The binder in this story covers a patch of its target where a few helices meet short loops. The patch mixes charged side chains with an aromatic ring and several small nonpolar residues. The target is a GST N-terminal domain-containing protein from Gammaproteobacteria, and the binder is a helical miniprotein of 67 residues. Every structure and binding outcome here is a model's prediction, and none has been measured in the lab.

Target sequence: MKLYLNDTSPFSRVALATLLLSNQSNVELVWVDPWASPTELLQVNPFSMIPTLQLESGTNMIESLAICQFLVTKYQPIDVQALRLDDEHECALMGQAKTLMEISFKSVALGRFIELPNELHQRAIVAVQRALIELNRILESNQTTTHIESSLATLYLHCALDYIEFRHGELFEQYAQQPILDFMRHSPYHSLLNQISVAKLANQPSFTELNNTKI

Starting binder: SNSKMSPEEQRYMRARAAEKYGYDIAKALLEYYMINHPEDAGLSNEDIDAIVDSPEIQEQAERWAQP

Structure prediction before any mutation:
């Protein structure tokens, strides 16, 4: 399989984490800049977006949740469960996590490609702030009776929070309170995600190197 | 991490990186340095100032600032 990724994308990082959890061994990492519309990425993804997963069959998978749900459903790894579509709590958490990741990414792109100040960027930043406040409340209300599940929703939420800490560090420090910090510390993915941090991915490791460190 | 930097050295480097490159990426820049220079220890504030100003750290900060 080939995974097209970079070091900073939270979407490609969640796909990489899912591949590592899926006990895969024959994975090539293809490091690309999606903003450059590189020919090698366009051959497998007309949107020039990451992650993109090329299967050995030649099927090209686009969009991180589609990729992750496919991998977990097909390979049934012990350490990550597929999204349960009949569980309203899990679906609500996934919606929060995925939307938080998307608006956080869009806020960075809006600030870099469009002159500041601009209303779309300001709305995105305020939305991240409101989402962090609400997330503290949600996680606090669940902490006394709830095990942190080994699920795609948990993995996505943790990746989204890591991305906010990276790109919106001051906002994160101000609004990510103890319930969020405890979630990240006690998440079953804390160790794995620390092994694929932005700083570690900046060195463009191979999948084999990452898979050996995981062990 | 395998870095030999003391907590005090880490705090000072993070603060200097935040002042120069921005608060948002300062933690990631500290981690990047520690990964690539795990044996560096006993660093003075002057040593840390020079590291933060180095081409290595500046180039990485610029790469992460790109879209």
């Amino acid at each position: 399989m080939k995974l097209y990724l970079n070091d900073t994308s939270p979407f490609s990082r969640v796909a990489l984490a899912t591949l590592l959890l899926s006990n895969q061994s024959n994975v090539e990492l293809v490091w690309v800049d999606p903003w450059a519309s590189p020919t090698e990425l366009l051959q497998v993804n007309p949107f020039s977006m990451i992650p993109t997963l090329q299967l050995e069959s030649g099927t090209n998978m686009i969009e991180s949740l589609a990729i992750c749900q496919f991998l977990v459903t097909k390979y049934q790894p012990i350490d990550v469960q597929a999204l349960r579509l009949d569980d309203e709590h899990e679906c609500a958490l996934m919606g929060q996590a995925k939307t938080l990741m998307e608006i956080s990414f869009k806020s960075v792109a809006l600030g870099r490609f469009i002159e500041l100040p601009n209303e779309l960027h300001q709305r995105a930043i305020v939305a991240v702030q409101r989402a962090l406040i609400e997330l503290n409340r949600i996680l606090e209300s669940n902490q006394t009776t709830t095990h942190i599940e080994s699920s795609l929703a948990t993995l996505y939420l943790h990746c989204a929070l890591d991305y906010i800490e990276f790109r919106h560090g001051e906002l994160f420090e101000q609004y990510a309170q103890q319930p969020i910090l405890d979630f990240m510390r006690h998440s079953p993915y804390h160790s794995l995600l620390n092994q694929i941090s932005v700083a570690k991915l900046a060195n463009q490791p191979s999948f084999t190197e990452l898979n050996n460190t995981k062990i | 991490s395998n870095s030999k930097m003391s907590p005090e050295e880490q705090r000072y480097m993070r603060a200097r990186a935040a002042e120069k490159y921005g608060y948002d990426i300062a933690k990631a820049l500290l981690e990047y340095y520690m990964i690539n220079h795990p044996e560096d220890a006993g660093l003075s504030n002057e040593d840390i100032d020079a590291i933060v100003d180095s081409p290595e750290i500046q180039e990485q900060a610029e790469r992460w600032a790109q879209p």

The binder initially touches the target through its second helix, its fourth helix and its tail. Each mutant is built from, and compared with, the best design so far, which we call the parent.

## Mutant 1: positions 24 and 35

Introduce aspartate 24 to asparagine and isoleucine 35 to serine, and what you get is a decline in predicted binding. In the second helix, Asp24 hydrogen-bonds to the target's backbone at Gly169 and Glu170. Asparagine bonds to Arg167 and Gly169 instead and loses contact with His168. Ile35 lies against the target's Ala199 and Lys200, but the smaller serine reaches only Lys200. Either mutation could be responsible.

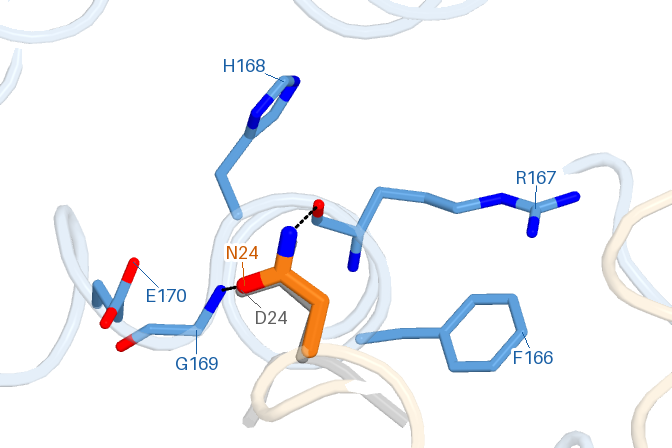
Aspartate 24 to asparagine beside target residues Phe166 to Glu170, with the old side chain gray, the new one orange and the target blue. The close-ups each come from a single predicted structure, whose polar contacts are dashed; some don't hold up in repeat predictions, and the text doesn't count them.

## Mutant 2: positions 23, 64 and 66

This mutant combines tyrosine 23 to glutamate, tryptophan 64 to tyrosine and glutamine 66 to glutamate, and is classed as sharply reducing predicted affinity. The model cannot place it reliably. In the parent, Tyr23 rests on the target's Glu170 and Glu173, where another acid would plausibly be repelled. Trp64, in the fourth helix, hydrogen-bonds to the target's Asp7 and nestles against Thr8, Phe166, Val198 and Ala199, while Gln66 bonds to Arg112 through its backbone.

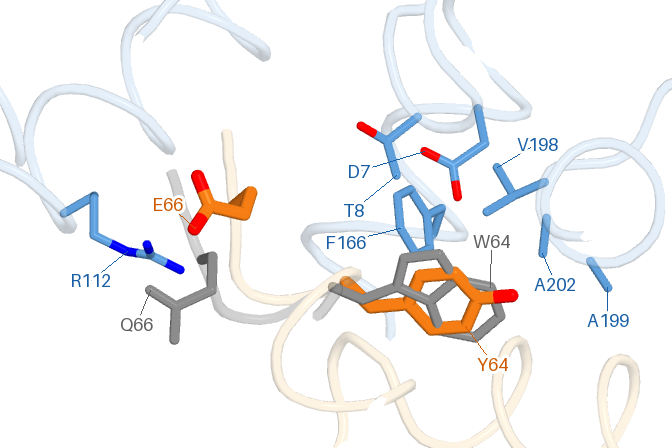
Tryptophan 64 to tyrosine and glutamine 66 to glutamate, with the target's Asp7, Arg112 and Phe166.

## Mutant 3: position 67

With proline 67 to glutamine on the binder, predicted binding goes up against the parent. At the tip of the tail, proline leans on the target's Arg112 and Phe113. Glutamine instead hydrogen-bonds to Asp7 and Thr8, and its backbone bonds to Trp35. Its amide can both donate and accept hydrogen bonds, which probably suits this polar loop. This mutant becomes the parent.

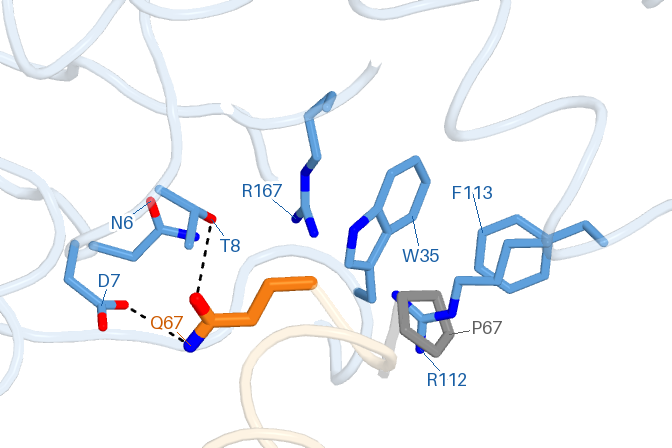
Proline 67 to glutamine, with the target's Asp7, Thr8, Trp35 and Arg112.

## Mutant 4: positions 23, 31 and 67

Given tyrosine 23 to histidine, glutamate 31 to lysine and glutamine 67 to asparagine, the binder is predicted to bind far worse. No trustworthy pose emerges, so explanations are guesses. Histidine and asparagine are shorter than the residues they replace and may miss the target's Glu173 and Asp7. Lysine reverses the charge of a residue that hydrogen-bonds to the target's Ser197.

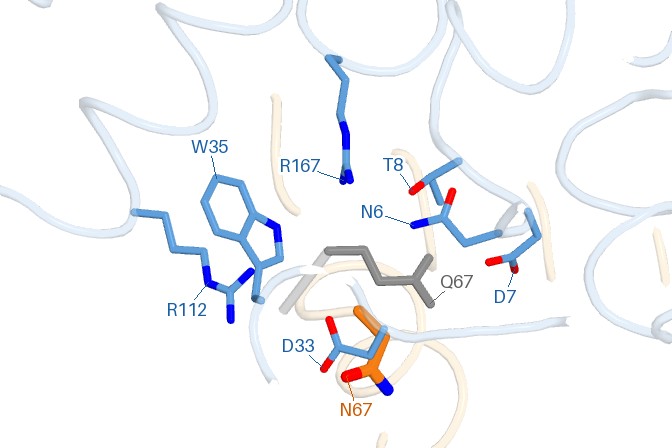
Glutamine 67 to asparagine, laid onto the parent's pose, with the target's Asn6, Asp7 and Thr8.

## Mutant 5: positions 28, 47 and 58

With alanine 28 to threonine, aspartate 47 to glutamate and glutamine 58 to leucine, the binder outperforms the parent in the prediction. Ala28 touches the target's Phe166, and the larger threonine also reaches Val198, although the binder's Ile25 and Trp64 lose contact with Phe166. Positions 47 and 58 have no lasting target contact before or after. Extra packing is a plausible explanation, but the mutations are not tested separately. All three carry forward.

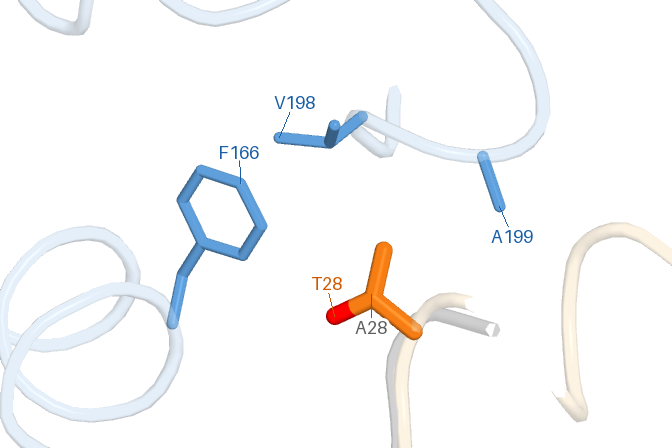
Alanine 28 to threonine beside the target's Phe166, Val198 and Ala199.

## Mutant 6: positions 64 and 65

Incorporating tryptophan 64 to phenylalanine and alanine 65 to glutamate greatly reduces predicted affinity. Phenylalanine still meets the target's Val198 and Ala202, but loses Thr8 and Ala199, and it has no ring NH to offer Asp7. Position 65 only grazes the target's Arg112 either way. The contacts cast suspicion on the ring swap without clearing the glutamate. The parent stays.

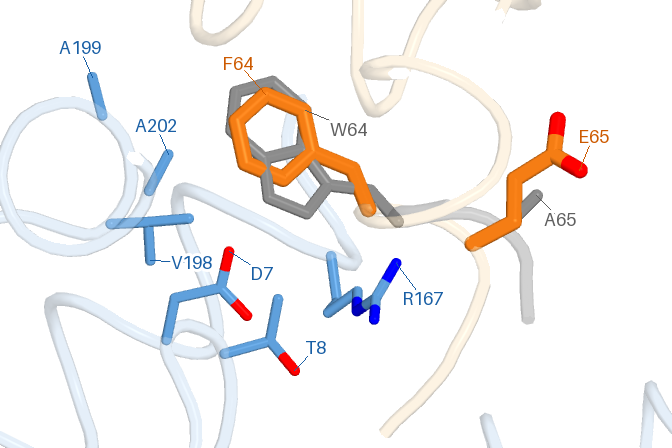
Tryptophan 64 to phenylalanine and alanine 65 to glutamate, with the target's Asp7, Val198 and Ala202.

## Mutant 7: positions 24, 35 and 67

Introduce aspartate 24 to glutamine, isoleucine 35 to valine and glutamine 67 to tryptophan, and predicted binding falls steeply. The longer Gln24 retains only a hydrogen bond to the target's Arg167 backbone, and the shorter Val35 loses Ala199. Trp67 settles against the target's Asn6, Asp33 and Trp35 but gives up the bonds to Asp7 and Thr8. Its new contacts apparently cannot offset the combined losses.

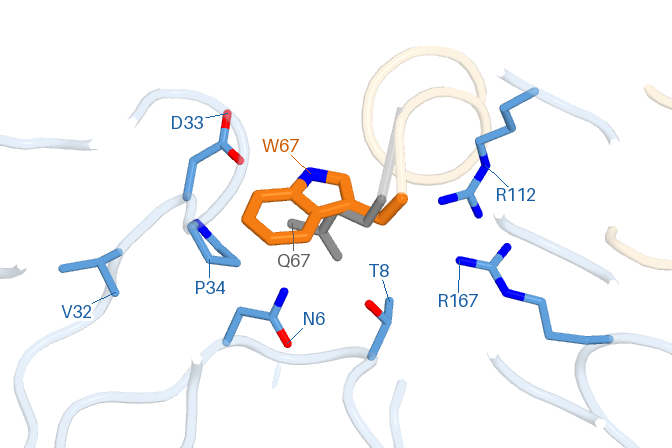
Glutamine 67 to tryptophan, with the target's Asn6, Thr8, Asp33 and Arg112.

## Mutant 8: positions 55, 64 and 67

Proline 55 to aspartate, tryptophan 64 to phenylalanine and glutamine 67 to proline together are classed as reducing predicted affinity. Position 55 stays off the interface. The restored Pro67 touches a broad patch including the target's Trp35, Phe105 and Phe113, yet neither it nor Phe64 hydrogen-bonds to Asp7. The binder's Arg14 and Tyr23 also let go of the target's Glu173. Broader packing seems a poor trade for these polar links.

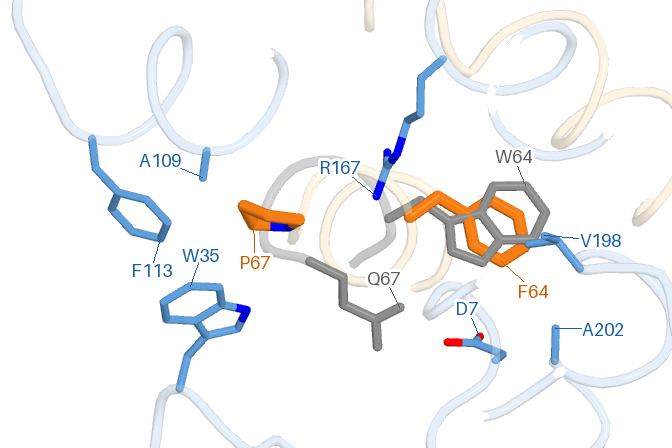
Glutamine 67 to proline and tryptophan 64 to phenylalanine, with the target's Asp7, Trp35, Phe113 and Val198.

## Mutant 9: positions 24 and 32

With aspartate 24 to arginine and tyrosine 32 to glutamine on the binder, predicted binding is far below the parent's. Asp24 sits close to the target's Glu170, so a positive charge might look attractive. But arginine loses the backbone hydrogen bonds and merely brushes the target's Phe166 and Arg167, perhaps because it is too long. Position 32 also trades its contact with the target's Ala202 for Ala199.

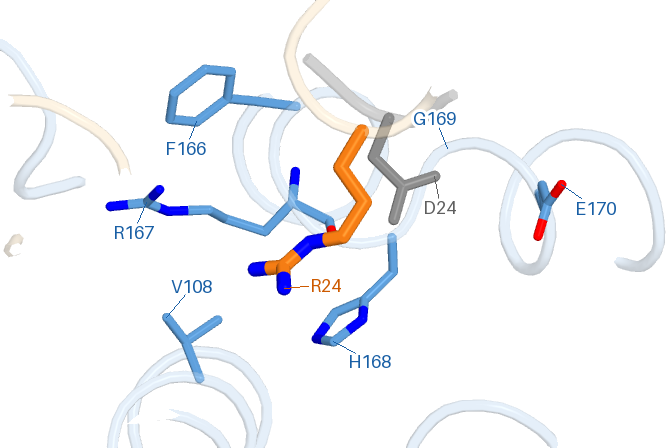
Aspartate 24 to arginine near the target's Phe166, Arg167 and Glu170.

## Mutant 10: positions 24 and 31

If the binder is given aspartate 24 to leucine and glutamate 31 to arginine, it is expected to bind much worse. The model finds no convincing placement. Leucine's side chain cannot hydrogen-bond to the target backbone as aspartate's does, which may matter. Glu31 hardly touches the target in this parent, though reversing its charge could still contribute.

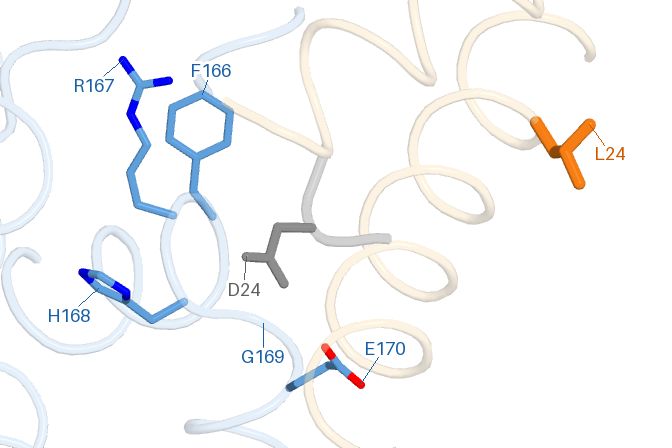
Aspartate 24 to leucine, laid onto the parent's pose, beside target residues Phe166 to Glu170.

## Mutant 11: positions 24 and 60

With aspartate 24 to serine and glutamine 60 to leucine, the binder is predicted to outperform the parent. Serine's small hydroxyl bonds to the target's backbone at Arg167 and Gly169 without putting a negative charge near Glu170. In the fourth helix, leucine turns a glancing touch on the target's Ala202 into nonpolar packing. Both may help, though Asn24 makes similar bonds in mutant 1, which fares worse. The pair carries forward.

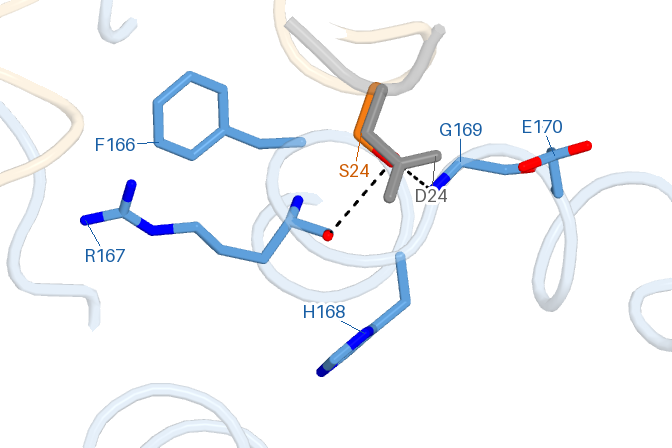
Aspartate 24 to serine beside the target's Arg167, Gly169 and Glu170.

## Mutant 12: positions 63, 64 and 67

Incorporating arginine 63 to leucine, tryptophan 64 to tyrosine and glutamine 67 to serine cuts predicted affinity sharply. In the parent, all three engage the target's Asp7, Arg63 by a salt bridge and the others by hydrogen bonds. None of the replacements does, although Tyr64 keeps the packing and Ser67 bonds to the target's Thr8 and Arg167. Abandoning Asp7 is a likely cause.

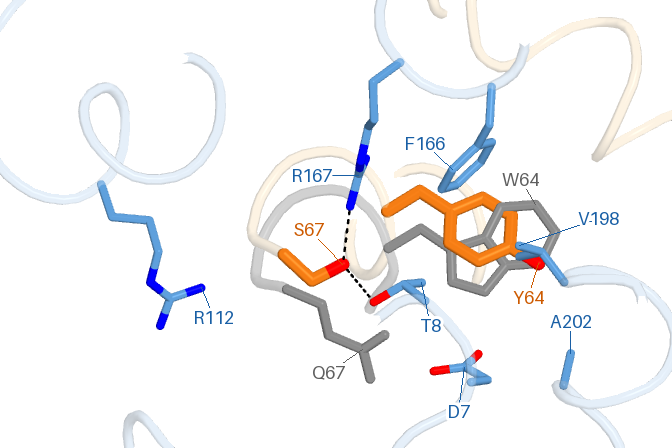
Tryptophan 64 to tyrosine and glutamine 67 to serine, with the target's Asp7, Thr8 and Arg167.

## Mutant 13: position 28

Introduce threonine 28 to serine and what you get is essentially no shift in predicted binding. Lacking a methyl group, serine keeps the target's Phe166 but loses Val198 and Ala199. The binder's Glu31 and Trp64 pick up Ala199, which may compensate. The parent keeps its threonine.

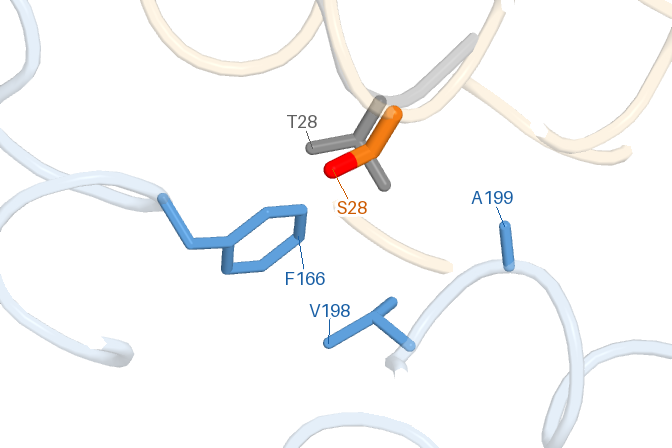
Threonine 28 to serine beside the target's Phe166, Val198 and Ala199.

## Mutant 14: position 60

Leucine 60 to phenylalanine is classed as reducing predicted affinity. Both side chains rest on the target's Ala202, so the ring gains no new partner. Meanwhile, the binder's Ile25 and Tyr32 lose the target's Phe166 and Ala199, respectively. The bulkier residue may nudge the second helix out of place, and leucine stays.

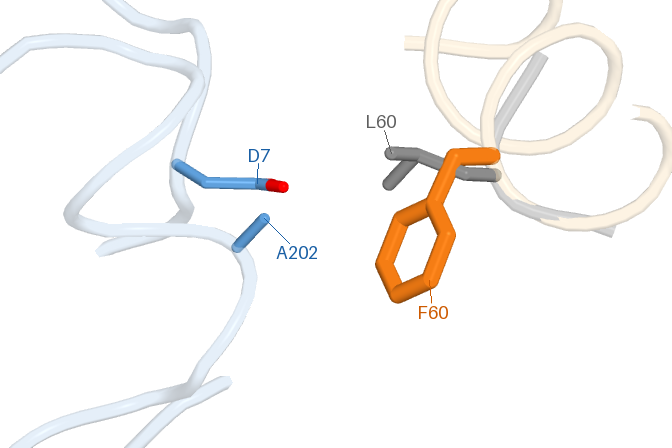
Leucine 60 to phenylalanine, with the target's Asp7 and Ala202.

## Mutant 15: position 14

With arginine 14 to serine on the binder, predicted binding goes down. Arginine reaches from the first helix to form a salt bridge with the target's Glu173. Serine, short and neutral, makes no lasting contact. With nothing else mutated, the missing bridge is the simplest explanation.

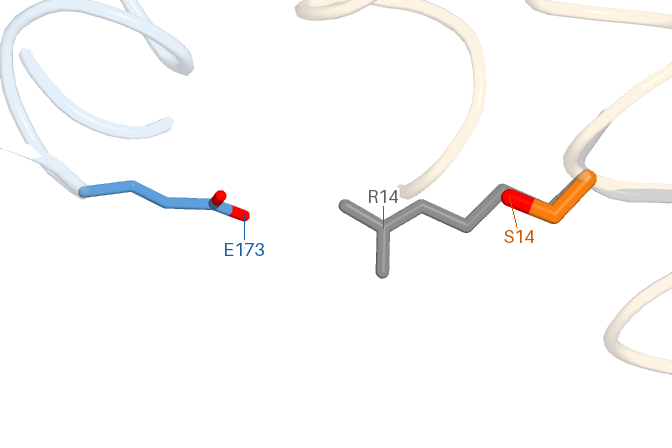
Arginine 14 to serine, with the target's Glu173.

## Mutant 16: positions 14 and 35

Given arginine 14 to methionine and isoleucine 35 to leucine, the binder will likely bind worse, according to the model. Methionine is long but uncharged, and it too loses the target's Glu173, suggesting that length alone is insufficient. Leucine, branched differently from isoleucine, keeps the target's Lys200 but loses Ala199. Neither mutation is kept.

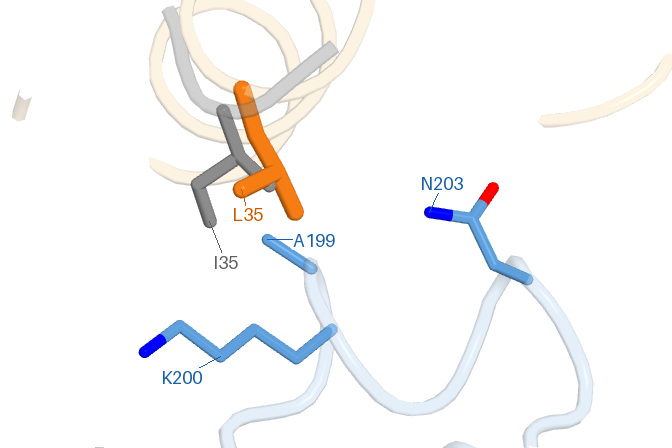
Isoleucine 35 to leucine beside the target's Ala199, Lys200 and Asn203.

## What this target wants

The best design is mutant 11, with a confidently modelled interface and far better predicted binding than the start. It carries Ser24, Thr28, Glu47, Leu58, Leu60 and Gln67.

Its sequence: SNSKMSPEEQRYMRARAAEKYGYSIAKTLLEYYMINHPEDAGLSNEEIDAIVDSPEILELAERWAQQ

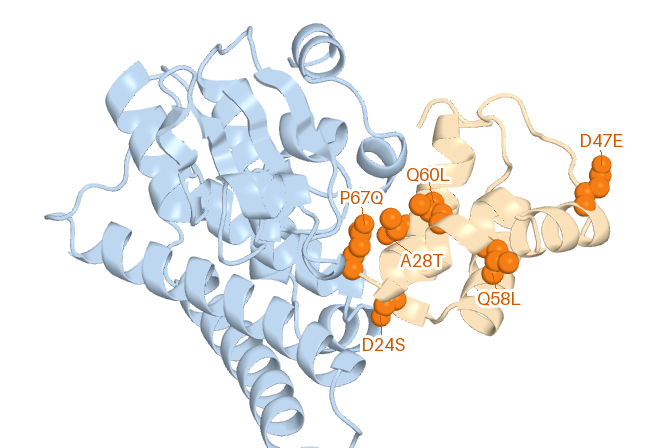
The whole final complex, with the target pale blue, the binder pale orange and side chains that differ from the start as orange spheres.

The predictions favor polar partners for the target's acids. The binder's Arg63, Trp64 and Gln67 converge on Asp7, its Arg14 and Tyr23 hold Glu173, and its Lys27 pairs with Glu165. Single mutations support Arg14 and Gln67 directly. Trp64 supplies both a hydrogen bond and broad packing, and every mutant with a smaller ring there fares worse, though always alongside other mutations.

At binder position 24, the predictions lean toward a small polar side chain that can bond to the target's backbone. The nonpolar patch of Phe166, Val198, Ala199 and Ala202 appears to want a close fit from the binder: threonine or serine at 28, isoleucine at 35, and leucine at 60, with Ile25 and Tyr32 alongside.

The predictions argue against removing the charge at 14, enlarging 60 to phenylalanine or giving up the bonds to the target's Asp7. More tentatively, since these changes come only in combinations, they also discourage long or greasy side chains at 24, positive charges at 31, and replacing Tyr23 or Ile35.